Student: The target is the negative regulator GrlR from Enterobacteriaceae: MFDGIYNITFISNQNSFGEGILIKSNNSIAGGDIASVYQGSYSTDEVVLRVRRYNTDIPSVLGLEHDYELVIKIDDAITYDSDEINLSAYVKDNKNLTLDIYVKFIESLSVTS

The starting minibinder is: SEEEIEKYREEYEKSLEIFLEFLEEQGMVEEFPDPKEFKEEIRKYWQKMVEDRLKELEEILKKREKN

Predicted complex (target, then binder):
């Protein structure tokens, strides 16, 4: 997964839709949307994002009112030929809450440390 | 409906500053060669994302209100 800025689109199994920005630098991942921020570490198996809601006036996409961890499955066969990558995710404490995440690369950042 | 869209735009402007502060707290800004340019690129894509989303939302809300 290249370091840079990504647009993300996520659709929950609760029929909620959201859009956000995600930044990867080496093994660090950070992102946010209009209601929440997320932070985690990249690995080849899965990514665990800690999600923190900061705007309680906007409903969360998963309907959760507390902080949670999102487990995102990483496929080794991810291709960089397409504009968009589809990933599956679930809430660590509740596997019945799932997200389909569509990740689109926007811009490479020249950071190699 | 138009009032709801305008309120959404105002919320988005507030959330951008919170997001940028969050990135600084995580050390993401300092990992890039030009932190000032990095923040401007993030601001640019954030604003574009929200503008595109607002246009879609306006169309959906207008159709739902009439159907």

Tutor: All structures and outcomes here come from comparing computer predictions of the complex, not from measurements.

Student: What does F19H+E25V do in the first round?

Tutor: It is predicted to bind worse, so the starting design remains the template, the best design so far. The binder's Phe19, in helix 1, lies against target Ile21, Ile23, Gly31 and Gly32, while its Glu25 only grazes the target. The variant cannot be placed reliably. Polar histidine may suit that nonpolar patch poorly, though the substitutions are not separated.

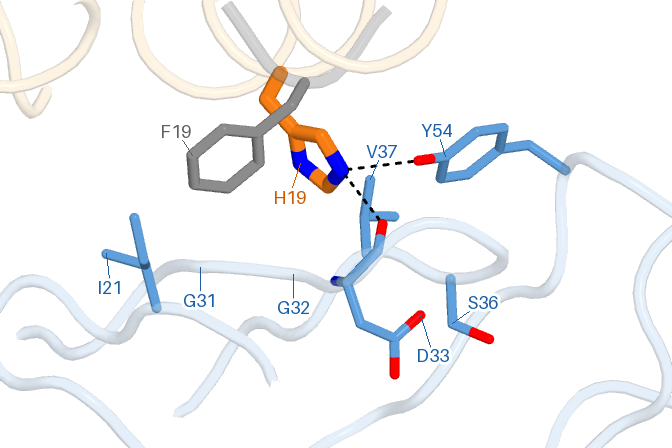
F19H near target Ile21, Gly31 and Gly32, with the old side chain gray, the new one orange and target residues blue. These views use one predicted model apiece and draw its polar contacts as dashes; the text counts only contacts that most of the models share.

Student: What about E11Y+P33S?

Tutor: The pair is predicted to be harmless but no help, and the template stays. In helix 1, Glu11 hydrogen-bonds to target Asn55 but sits near the like-charged Asp57. Tyrosine instead bonds to Asp57 and rests against it and Ile58. The binder's loop residue 33 hardly reaches the target either way.

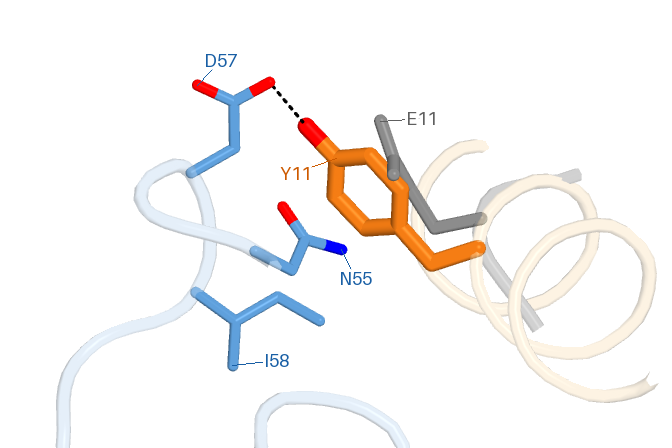
E11Y beside target Asn55, Asp57 and Ile58.

Student: And I18F+F22W?

Tutor: Predicted binding is about unchanged, so neither is kept. In helix 1, Phe18 retains target Tyr54 and adds Val37, while Trp22 trades target Arg52 for Ala30. The binder's Phe19 loses target Ile21, so the larger rings may just redistribute the packing.

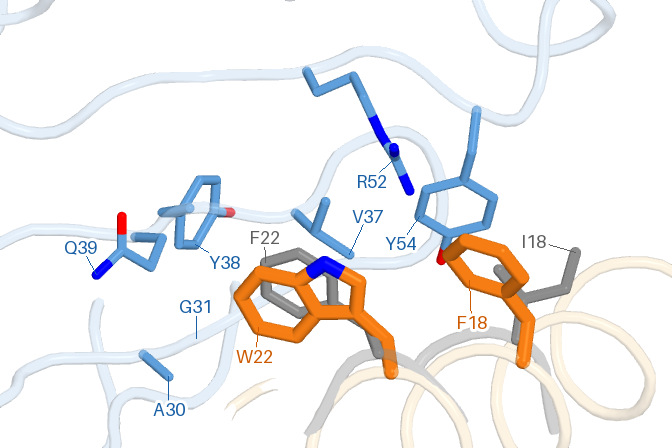
I18F+F22W among target Ala30, Val37, Tyr38, Gln39, Arg52 and Tyr54.

Student: How does Q26N+D52R fare?

Tutor: It is predicted to bind better and becomes the template. In helix 2, Asp52 has no lasting contact, whereas arginine forms a salt bridge with target Glu19. Binder residue 26 touches target Gln39 before and after. The new charge pair is the likelier cause, although the binder's Ser15 also gains a hydrogen bond to target Tyr54.

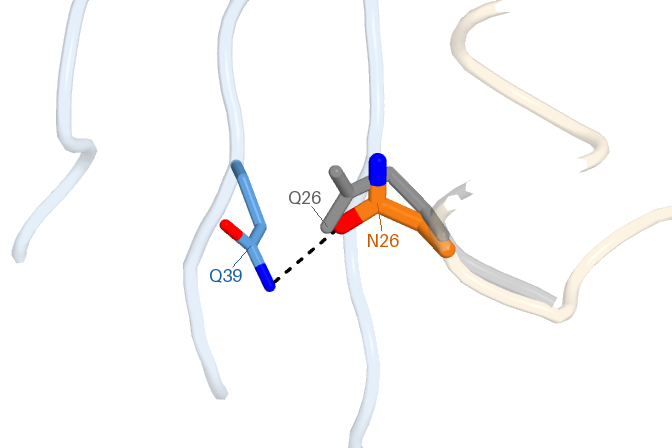
Q26N next to target Gln39.

Student: What happens with F22H+W46F?

Tutor: This is predicted to diminish binding, and it is dropped. The binder's Phe22 covers target Val37, Tyr38, Gln39 and Arg52; histidine packs only against Val37, with a hydrogen bond to the Tyr38 backbone. In helix 2, replacing Trp46 exchanges target Gly32 for Ile34. Both rings shrink, so lost nonpolar surface may be the cost.

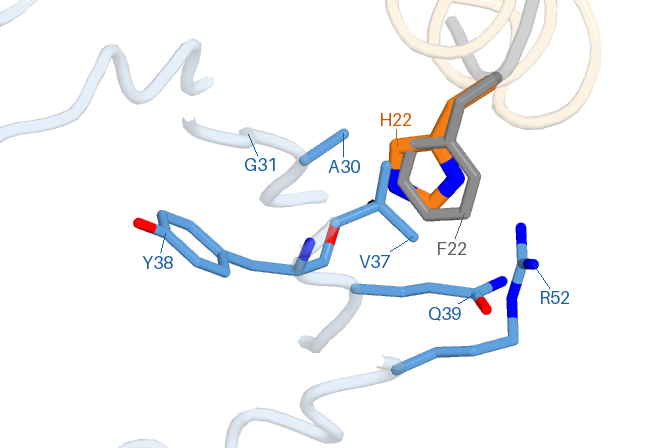
F22H near target Val37, Tyr38, Gln39 and Arg52.

Student: And the round with E31Q+V50A?

Tutor: The design is predicted to bind more tightly, so both carry forward. The contacts don't explain why: the binder's loop residue 31 hydrogen-bonds to target Ser25 either way, and neither side chain at 50, in helix 2, steadily meets the target.

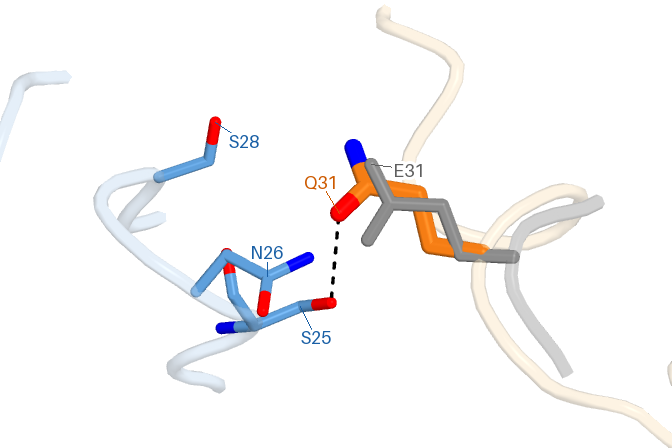
E31Q beside target Ser25, Asn26 and Ser28.

Student: What does Q31V+M49F do?

Tutor: It is predicted to bind far more weakly, and the template stands. Valine cannot make Gln31's side-chain hydrogen bond to target Ser25. In helix 2, Phe49 meets target Glu19, Gly20 and Ile21 just as methionine does, though a rigid ring may fit less comfortably. Either substitution could be responsible.

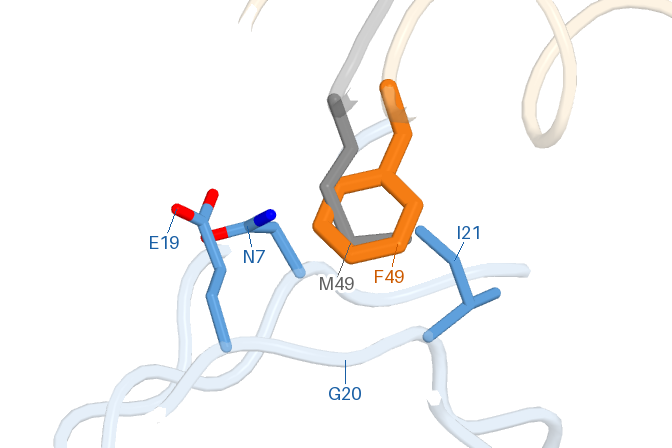
M49F against target Glu19, Gly20 and Ile21.

Student: How about F19D+F32L?

Tutor: That pair is predicted to be very harmful and is discarded. No dependable binding arrangement emerges. Aspartate would bring a charge onto the nonpolar patch under the binder's Phe19, which is probably costly. Replacing Phe32 also removes a loop ring that lies on target Ile23 and Leu109.

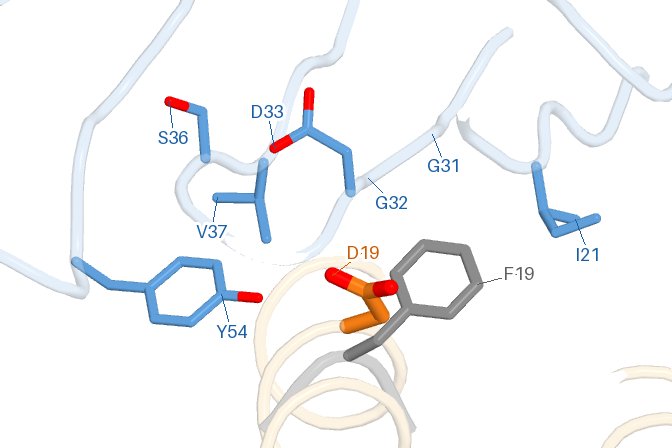
F19D, laid onto the earlier design's pose, near target Ile21, Gly31 and Gly32.

Student: What comes of E11Y+M28I?

Tutor: It is predicted to boost binding, giving a new template. Tyr11 again replaces a like-charge pairing with a hydrogen bond to target Asp57, and it lies along Ile34, Asn55 and Ile58. In the binder's loop, Ile28 keeps only target Ala30 from methionine's broader contacts. Tyrosine looks the better match for this acidic spot, but it brings no gain alongside P33S, so it cannot take sole credit.

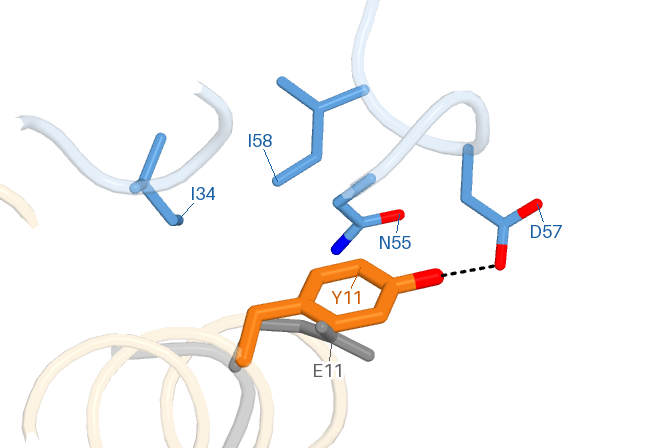
E11Y among target Ile34, Asn55, Asp57 and Ile58.

Student: And F38W+E41F, both in helix 2?

Tutor: The variant is predicted to bind worse and is set aside. Phe38 rests on target Ile23 and Leu109, whereas tryptophan finds no stable contact, perhaps because of its bulk. Phe41 removes a negative charge near target Glu107 but only brushes Ile5, and the binder's Tyr45 loses its hydrogen bond to Glu107.

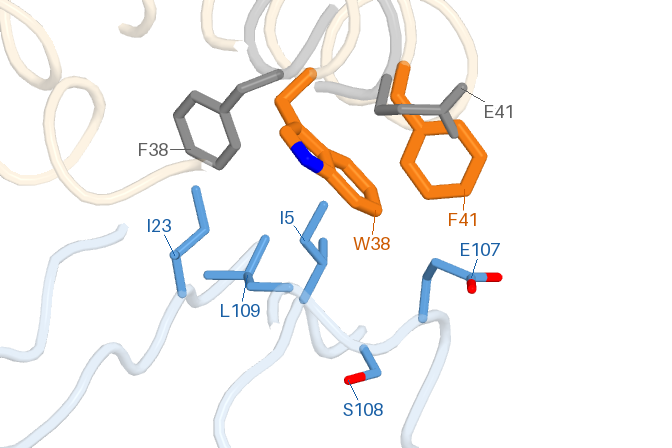
F38W+E41F near target Ile5, Ile23, Glu107 and Leu109.

Student: What does F19A do alone?

Tutor: It is predicted to bind far worse, so Phe19 stays. The variant has no reliable placement, and a methyl group presumably cannot cover target Ile21, Ile23, Gly31 and Gly32. Glycines leave room for a ring to lie close to the strand, and a need for a large nonpolar group there fits the histidine and aspartate results too.

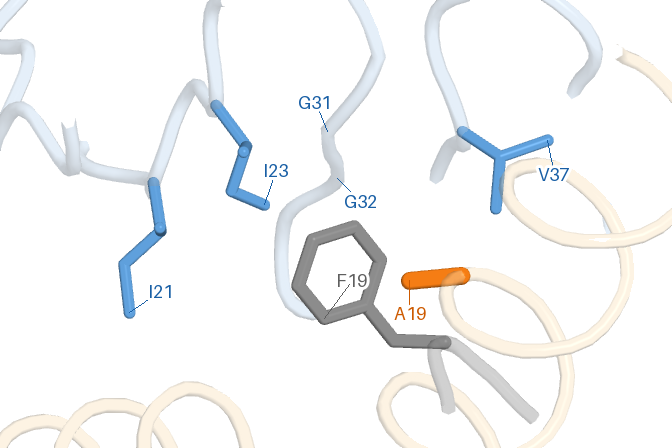
F19A over target Ile21, Ile23, Gly31 and Gly32.

Student: How does Q31P+E41R turn out?

Tutor: Together they are predicted to be harmful, and neither is kept. The binder's Arg41 turns repulsion from target Glu107 into a salt bridge, but its Pro31 gives up hydrogen bonds to target Ser25 and Asn26. Proline also restricts the backbone, which may outweigh an attractive charge pair.

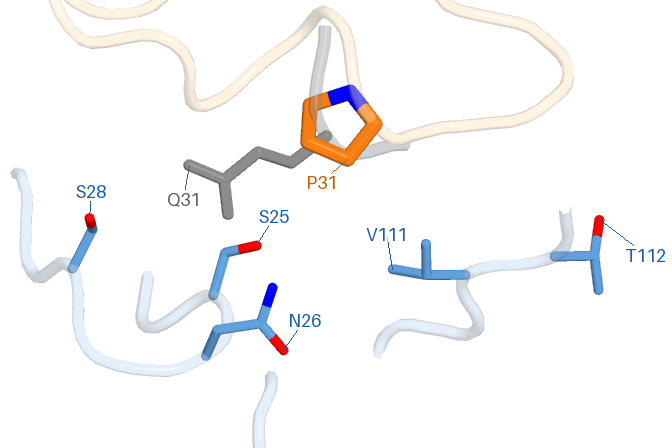
Q31P near target Ser25, Asn26 and Thr112.

Student: And E4I?

Tutor: This substitution is predicted to be helpful and joins the template. Binder residue 4, early in helix 1, has no persistent target contact in either form, so the contacts offer no explanation.

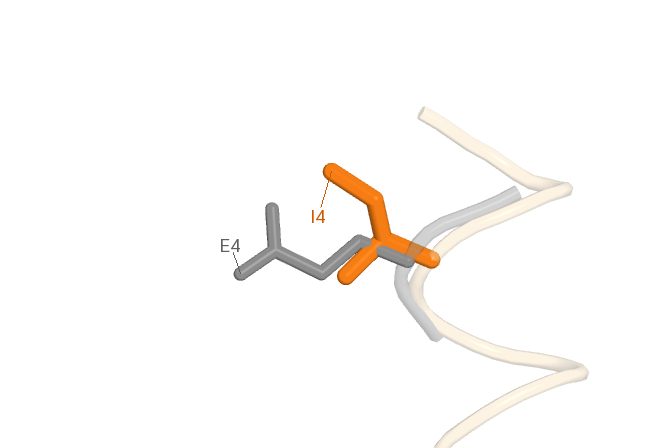
E4I, with no target residue close enough to draw.

Student: What about P33S+E41H?

Tutor: It is predicted to bind better, and both are adopted. Where Pro33 leans on target Thr112, serine hydrogen-bonds to the backbone of Ser110 through both its side chain and its own backbone. The binder's His41 replaces the like-charge pairing with a hydrogen bond to target Glu107. Both plausibly contribute, though serine makes no such bonds in its earlier round, so context seems to matter.

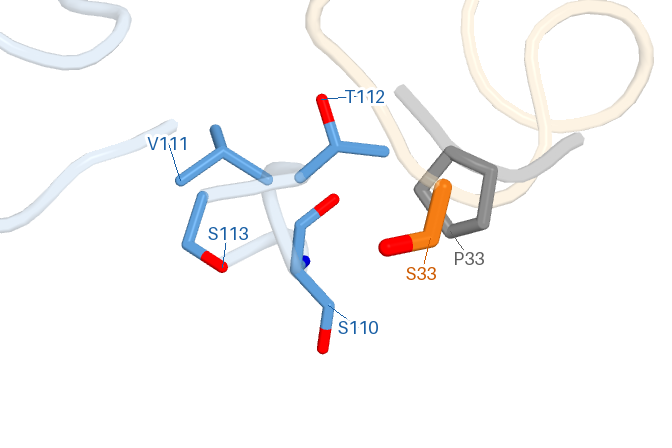
P33S beside target Ser110, Val111, Thr112 and Ser113.

Student: What does reverting with N26Q do?

Tutor: It is predicted to bind about as well, and the template keeps Asn26. Glutamine still touches target Gln39 but loses the hydrogen bond to it. That bond seems to matter little, which also points to D52R as the useful half of that earlier pair.

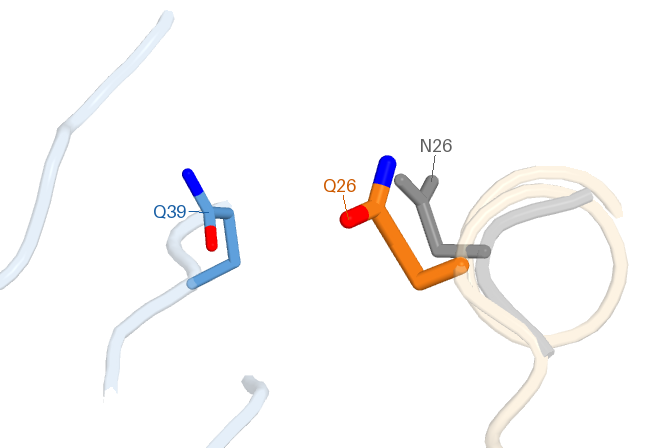
N26Q next to target Gln39.

Student: And Q31G+F38L?

Tutor: The pair is predicted to be harmless, with no gain, so the template holds. Gly31 loses the hydrogen bonds to target Ser25 and Asn26 but keeps backbone bonds to Thr112. Leu38 retains target Ile5 and Leu109 while losing Ile23. Gln31's side-chain bonds therefore look dispensable here; the valine and proline variants may suffer from a constrained loop or from their partner substitutions.

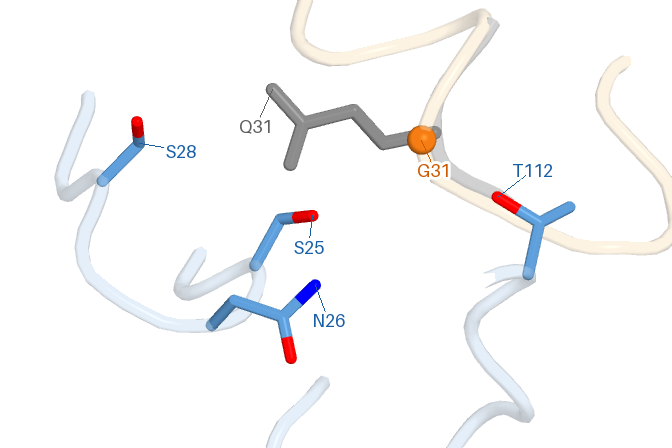
Q31G near target Ser25, Asn26 and Thr112.

Student: Which design is best overall?

Tutor: The one carrying E4I+E11Y+Q26N+M28I+E31Q+P33S+E41H+V50A+D52R, which is predicted to bind far better than the start, with a confidently modelled interface: SEEIIEKYREYYEKSLEIFLEFLEENGIVEQFSDPKEFKEHIRKYWQKMAERRLKELEEILKKREKN

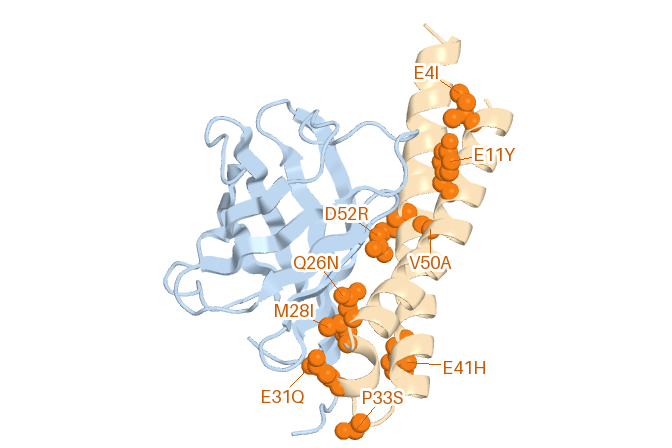
The final complex, with the target pale blue, the binder pale orange and side chains that differ from the start as orange spheres.

Student: So what does this target want from a binder?

Tutor: The predictions favor a nonpolar core laid across the target's strands. The binder's Phe19 has the clearest support. Paired substitutions also suggest large aromatics at 22 and 46, phenylalanine or leucine at 38, and possibly flexible methionine at 49.

Around that core, they favor partners for the target's acidic residues: binder Tyr11 for Asp57, His41 for Glu107 and Arg52 for Glu19. They also favor a loop whose residues 31 and 33 can hydrogen-bond to the target's backbone at Thr112 and Ser110.

Above all, they argue against small, polar or charged residues at 19. Less certainly, because these come in pairs, they disfavor histidine at 22, valine or proline at 31 and tryptophan at 38.